# Nanobody mutations against an archaeal thiamine-binding protein domain-containing protein

The target was a thiamine-binding protein domain-containing protein from Archaea.

Target sequence: MIIGEISTAPLDKGVHLHEYVKVAVSAIKNTGVKYKTSAMSTTFEAKDLDELLRVVRDAHNAIINLGSQRVYTIVKIDDRRDVDATMETKLGGL

Starting nanobody, numbered sequentially along the chain: QVQLQESGGGLVQPGGSLRLSCAASGTITDDTLLGWYRQAPGKERELVASIYSESLTKYAESVEGRFTISRDNVKNTLYLQMNSLKPEDTAMYYCRDFFKNSWGQGTQVTVSS

Backbone model:
């Protein structure tokens, strides 16, 4: 698995951002990937880079489809080719 | 597997009202994003309204104040209340489930004298 992390929010909706973040998490949930939402971001597992980028697109577009004119998205990709990584193995011993 | 079926279209006069319905064959949950699109002849399909919750909705500028999107998760139904209809609202209206990327077959709305 490839490990992704996404943080996405509208820049044009003022201080009421958590409802839009909730929509983006719902988009991630609906892709069927294993995910975990934390205080600053959502981490997820993808089988390949294409699936990872599809999850990112769906989350980003969910905010646009609710009328945001400017969406800021940060993505981290941890693509280990030497092992079959998971969110659990990435945390190992922490 | 989620199929969407629109109904409630028809012919109305300017200033009239219609209520569109979109029935889903599967369960609509609180965590879905739903919307209405329309397409007039020779034009691209455009977003009319979207809804995640009663407090999180979006309307196209051209319909704001005249149209109201709503959802009933118990009945698995999305609604569009269209008031003060204008000839420029004439189009095929489609419902969409954004997360499943599912579309209905459409219902025709015609506003003419």
């Amino acid at each position: 698995m490839i490990i992704g992390e996404i943080s996405t929010a509208p820049l044009d909706k003022g201080v009421h951002l958590h409802e839009y973040v909730k929509v983006a998490v719902s988009a991630i949930k609906n892709t069927g990937v294993k995910y975990k939402t934390s205080a600053m971001s959502t981490t997820f597992e993808a089988k390949d880079l294409d699936e990872l980028l599809r999850v990112v697109r769906d989350a980003h577009n969910a905010i646009i489809n609710l009328g945001s004119q400017r969406v800021y998205t940060i993505v981290k990709i941890d693509d280990r080719r030497d092992v079959d990584a998971t969110m659990e193995t990435k945390l190992g011993g922490l | 597997q989620v199929q969407l079926q629109e109904s409630g279209g028809g012919l109305v006069q300017p200033g009239g009202s219609l209520r569109l319905s979109c029935a889903a064959s599967g369960t609509i949950t609180d965590d879905t994003l739903l919307g209405w699109y329309r397409q007039a002849p020779g034009k691209e399909r455009e977003l009319v309204a979207s809804i995640y919750s009663e407090s999180l909705t979006k309307y196209a500028e051209s319909v704001e104040g005249r149209f109201t999107i709503s959802r009933d998760n118990v009945k698995n139904t999305l609604y569009l209340q269209m008031n003060s209809l204008k000839p420029e609202d004439t189009a095929m209206y489609y419902c969409r489930d954004f997360f499943k990327n599912s579309w209905g077959q459409g219902t025709q709305v015609t506003v003419s004298s």

All structures and binding outcomes here were computed, not measured.

## S50->R

S50, in the binder's CDR2, formed a hydrogen bond with the backbone of target N65. With S50->R, the mutant was expected to be a much weaker binder than the starting design. No reliable binding mode emerged, probably because arginine was too long for a site where serine already reached the target's backbone.

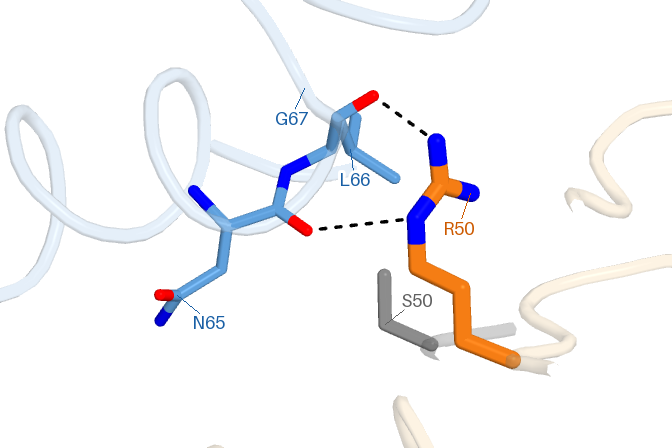
S50->R near target N65, L66 and G67, with the old side chain in gray, the new one in orange and target residues in blue. Here and below, any dashes link polar atoms that lie close in one sampled model; only those that persist from model to model count as bonds in the text.

## L33->I and L56->W

The binder's L33 (CDR1) rested against target A62 and L66, while L56 (CDR2) touched target E19, Y20 and L66. Computed binding went down sharply, and the mutant had no convincing placement. The bulky tryptophan may have crowded the surface around target L66, though it was not tested alone.

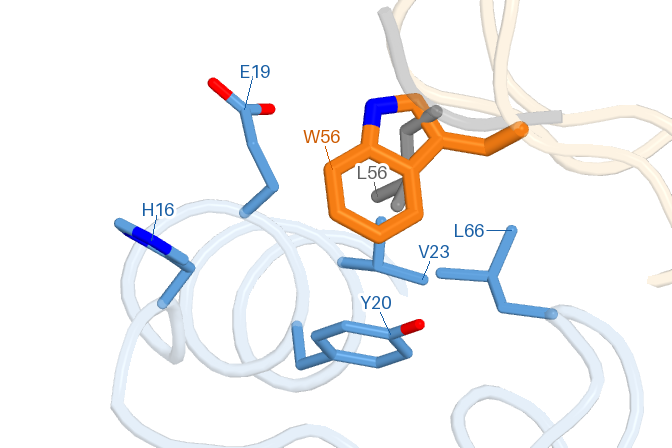
L56->W beside target E19, Y20, V23 and L66.

## D31->L and K58->L

D31 (CDR1) made a salt bridge with target K29 and a backbone hydrogen bond to target N30. K58 (CDR2) lay against target L66 and G67. The modelled interaction got weaker. L58 kept the lysine's contacts, whereas L31 only touched K29, so losing the charge pair was a plausible cause.

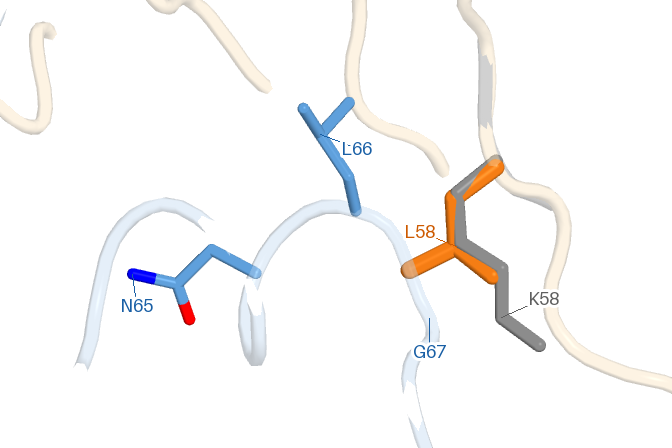
K58->L next to target N65, L66 and G67.

## L33->Y and F99->I

L33 contacted target A62 and L66, and F99 (CDR3) covered target S26, A27, N30 and A62. This mutant was expected to be a far weaker binder. It could not be positioned with confidence. Tyrosine may have overfilled the space at 33, or isoleucine's early branch may have fitted poorly at 99.

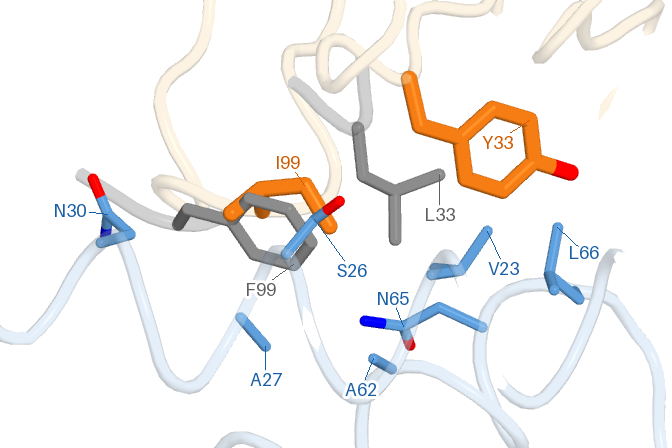
F99->I and L33->Y facing target S26, A27, N30, A62 and L66.

## K58->S and F99->L

K58 touched target L66 and G67, while the F99 ring spanned target S26, A27, N30 and A62. Computed binding went up, and the mutant became the working design.

S58 stayed against target L66 and hydrogen-bonded to its backbone. L99 gave up A62, kept the ring's other partners and made a backbone hydrogen bond to N30. The binder's D31 traded its bond with N30 for one with target S26, and framework L47 reached target N65. Smaller side chains may have let the surfaces settle together, but neither mutation could be credited alone.

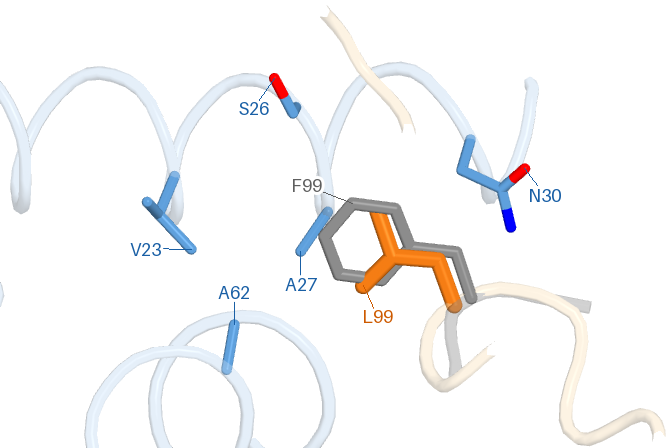
F99->L beside target S26, A27, N30 and A62.

## T32->S

T32, in CDR1, had no lasting contact with the target. The modelled interaction got stronger with serine, so T32->S joined the working design. S32 made no lasting contact either, and the binder's L47 left target N65. The contacts did not explain the gain, though removing a methyl group might have eased the loop's shape.

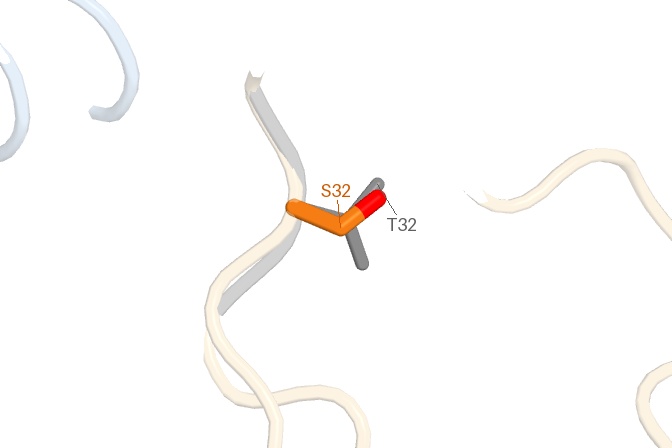
T32->S, with no target residue near enough to be drawn.

## D31->Y and Y52->F

D31 paired with target K29 and hydrogen-bonded to target S26. Y52 (CDR2) lay across target K22, V23, S26 and L66, with hydrogen bonds to S26 and the K22 backbone. The mutant was expected to be a weaker binder. F52 preserved the ring's packing and Y31 touched K22 and S26, but the salt bridge and these hydrogen bonds were gone, which probably accounted for the decline.

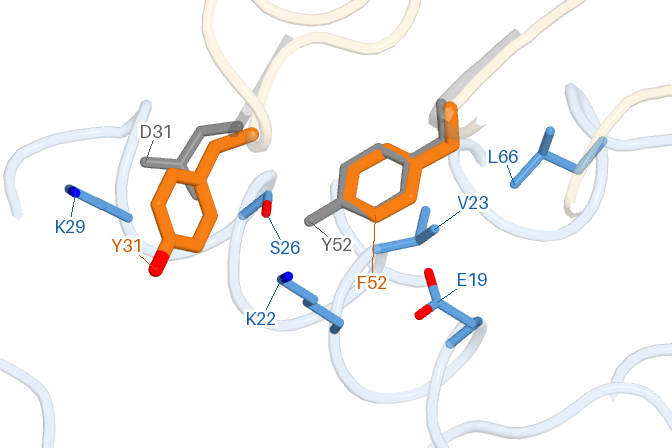
Y52->F and D31->Y near target K22, V23, S26, K29 and L66.

## Y52->F and F98->I

Y52 provided packing and hydrogen bonds around target K22 and S26, and F98 (CDR3) leaned on target N65. Computed binding stayed about level, and the working design was retained. F52 kept the packing without the hydrogen bonds, while I98 and now L47 touched target N65. Either the tyrosine hydroxyl mattered little, or isoleucine offset its loss.

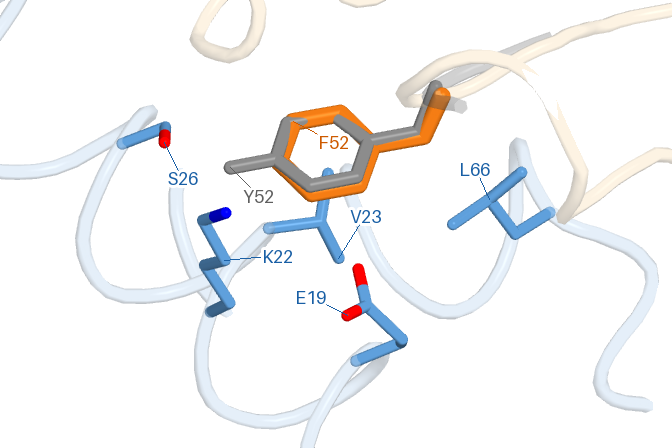
Y52->F against target K22, V23, S26 and L66.

## D31->Q and Y52->V

D31 held the salt bridge to target K29, and the Y52 ring bridged target V23 and L66. The modelled interaction got much weaker, and no dependable complex was predicted. Glutamine lacked the charge and valine the ring's reach, so either could have contributed.

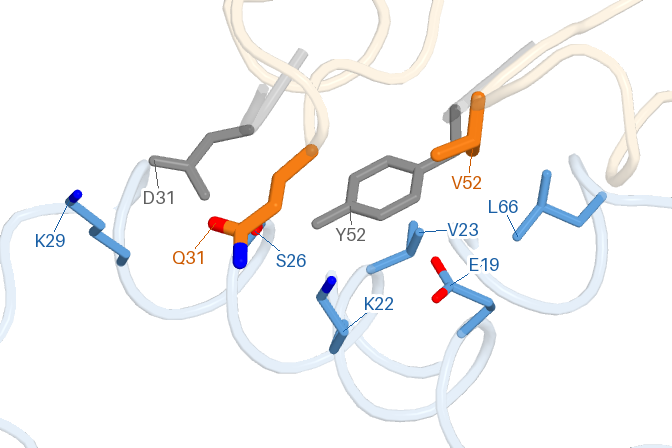
Y52->V and D31->Q near target K22, V23, S26, K29 and L66.

## D31->S and Y52->N

The binder's D31 and Y52 both hydrogen-bonded to target S26, alongside their contacts with K29 and with V23 and L66, respectively. Computed binding dropped steeply. The mutant found no clear position, suggesting that small polar groups could not stand in for the charge and the aromatic surface together.

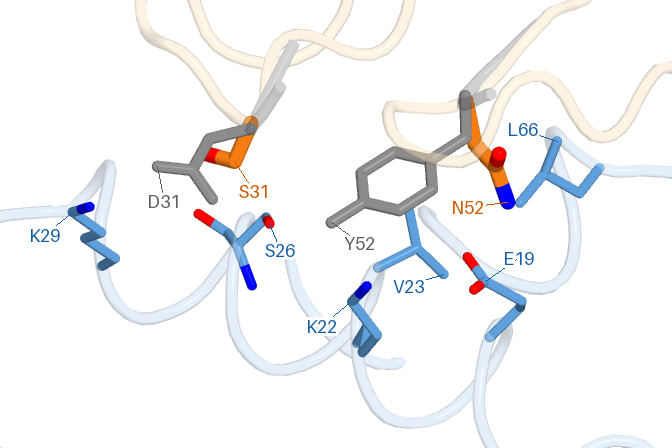
Y52->N and D31->S laid onto the earlier design's pose, near target K22, V23, S26, K29 and L66.

## S50->N

S50 used its hydroxyl to bond with the backbone of target N65. The asparagine mutant was expected to be a much weaker binder. N50 kept that bond and also touched target L66, but the binder's Y52 lost contact with L66. As with arginine, the extra size probably disturbed a close fit.

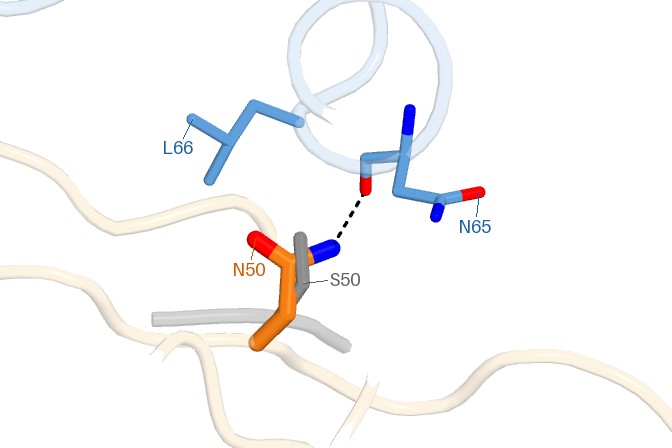
S50->N beside target N65 and L66.

## Y52->V

Y52 covered target K22, V23, S26 and L66. With valine as the only change, the modelled interaction got far weaker and no trustworthy binding mode remained. Since phenylalanine had been tolerated in one pairing, the missing ring was a likelier cause than the missing hydroxyl.

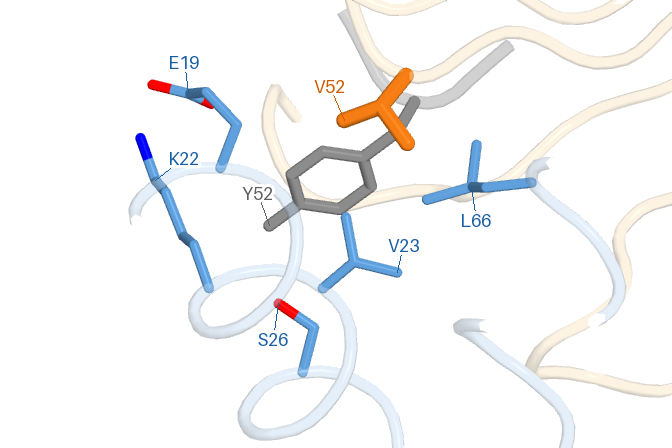
Y52->V facing target K22, V23, S26 and L66.

## F98->T

F98 sat against target N65. Computed binding went down a long way. T98 still touched N65, and the binder's L33, Y37 and L47 gained contacts there, but D31 lost its hydrogen bond to target S26 and its packing against S26 and K29. A small polar residue at 98 may have let the binder tilt toward N65 at the expense of CDR1.

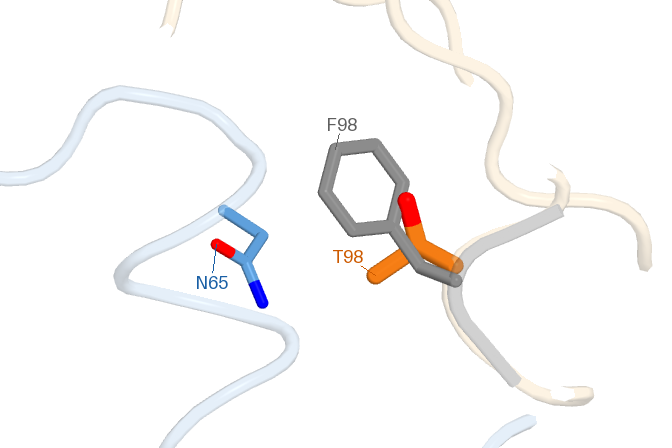
F98->T next to target N65.

## Y52->N and S55->Y

Y52 lay over target K22, V23, S26 and L66, while S55 (CDR2) had no persistent target contact. This mutant was expected to be a far weaker binder, and its placement was uncertain. That fitted a need for a ring at 52, although the effect of Y55 could not be separated.

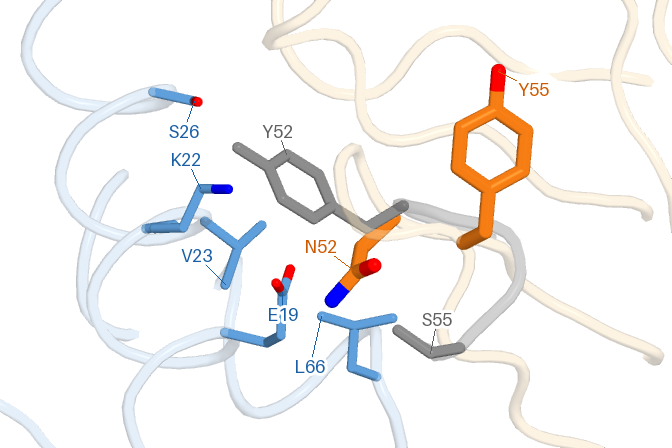
Y52->N and S55->Y laid onto the earlier design's pose, near target K22, V23, S26 and L66.

## S53->E and S55->F

S53 (CDR2) only grazed target E19, and S55 made no regular contact. The modelled interaction got weaker. E53 formed a salt bridge with target K22 but sat close to the like-charged E19, and repulsion may have outweighed the new pairing. F55 found no partner, and the binder's D31 lost its hydrogen bond to target S26.

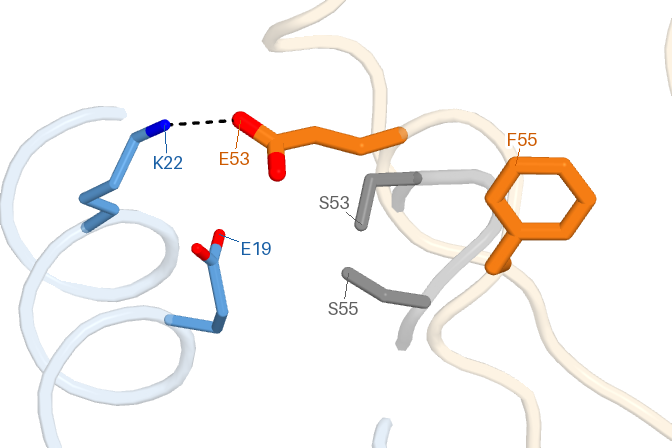
S53->E and S55->F near target E19 and K22.

## Y52->F and L99->I

The binder's Y52 and L99 both touched target S26, with L99 also meeting A27 and N30. Computed binding fell markedly. Neither F52 nor I99 packed against S26, and D31 bonded to it only through backbone. Because Y52->F had been neutral alongside F98->I, isoleucine's shape at 99 was a reasonable suspect, though it was not isolated.

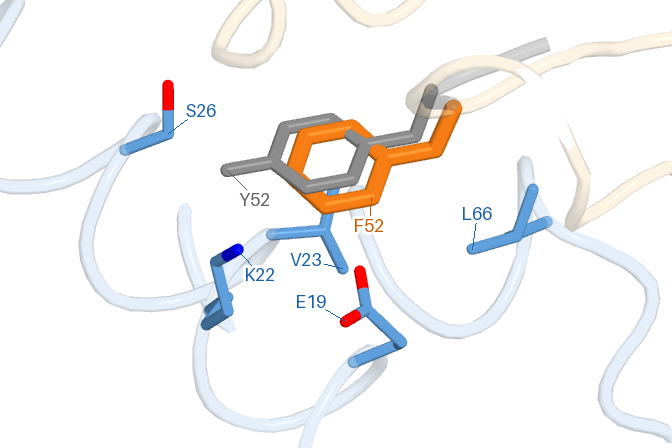
Y52->F beside target K22, V23, S26 and L66.

## L33->I and F98->I

L33 touched target V23, A62 and L66, and F98 contacted target N65. The mutant was expected to be a stronger binder, and both mutations entered the working design.

I33 kept A62 and L66, and I98 kept N65. Elsewhere on the binder, L47 regained target N65, S53 hydrogen-bonded to target E19 and K100 to target N30, while S58 lost its bond to the L66 backbone. The compact isoleucines may have jointly improved the seating. This also pointed to L56->W as the likelier problem in the earlier pairing with L33->I.

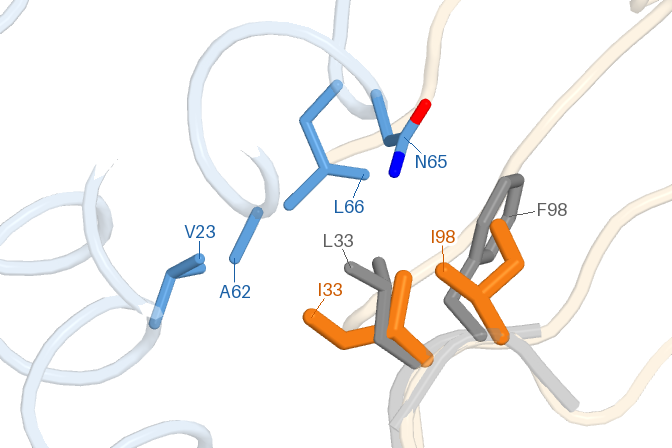
L33->I and F98->I near target V23, A62, N65 and L66.

## S58->K and L99->F

S58 rested on target L66, and L99 on target S26, A27 and N30. When the starting residues were restored, the modelled interaction got much weaker. K58 reached target G67 and F99 reached A62, but D31 lost its hydrogen bond to target S26, Y52 lost its bond to the K22 backbone, and L47 left N65. The larger pair probably held the surfaces apart.

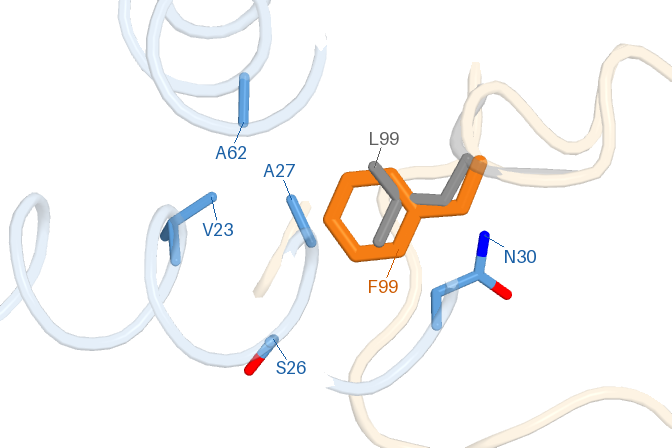
L99->F facing target S26, A27, N30 and A62.

## I98->L

I98 lay against target N65. Computed binding went down with leucine. L98 touched the same residue, so the contacts offered no explanation, although the position of the side chain's branch may have mattered.

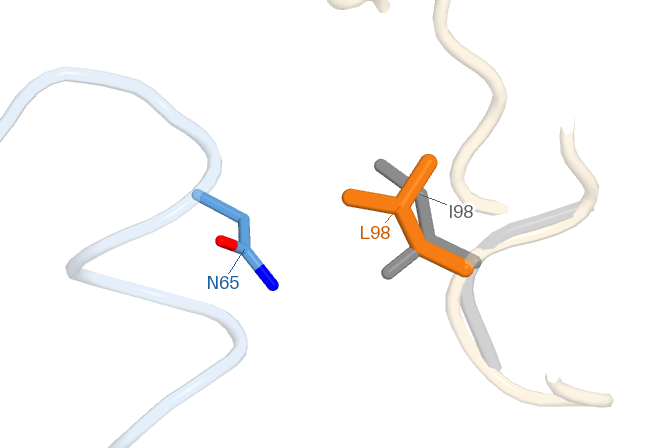
I98->L beside target N65.

## Final design

The best design overall came from the L33->I and F98->I mutant, and also carried T32->S, K58->S and F99->L. It was expected to be a much stronger binder than the starting nanobody, and its interface was predicted with confidence.

Final sequence: QVQLQESGGGLVQPGGSLRLSCAASGTITDDSILGWYRQAPGKERELVASIYSESLTSYAESVEGRFTISRDNVKNTLYLQMNSLKPEDTAMYYCRDILKNSWGQGTQVTVSS

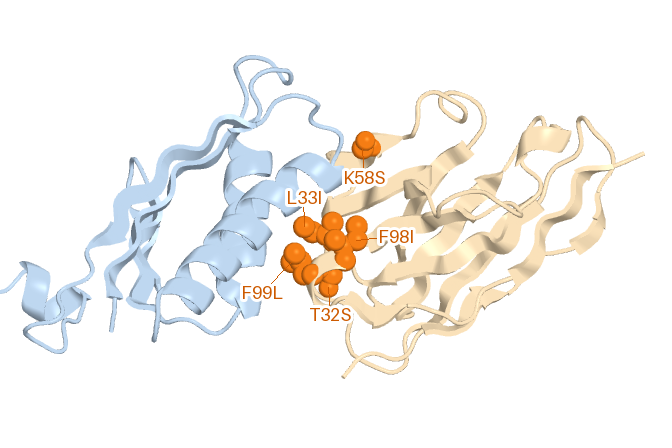
The final complex, with the target in pale blue, the binder in pale orange and side chains that differ from the start as orange spheres.

## What the predictions favored

On this largely helical site, the predictions favored an aromatic ring at binder position 52, spanning target K22, V23, S26 and L66. Tyrosine added hydrogen bonds, and phenylalanine was tolerated in only one pairing. Medium-sized aliphatic residues supplied much of the remaining packing: I33 and L56 around target L66, I98 and L47 against N65, and L99 along S26, A27 and N30.

Among the binder's polar positions, the predictions favored a small serine at 50 for the target's N65 backbone, and aspartate at 31 for K29 and S26, though D31 was never changed alone. S53 and K100 bonded to target E19 and N30. Serine was also preferred at 32 and, together with L99, at 58.

The changes to avoid were enlarging 50, removing the ring at 52 and placing threonine or leucine at 98. Paired mutations also argued against bulky aromatics at 33 or 56, isoleucine at 99, restoring K58 with F99, and an acidic residue near target E19. Extra contacts from a larger side chain tended not to help predicted binding when the contacts of D31 or Y52 suffered.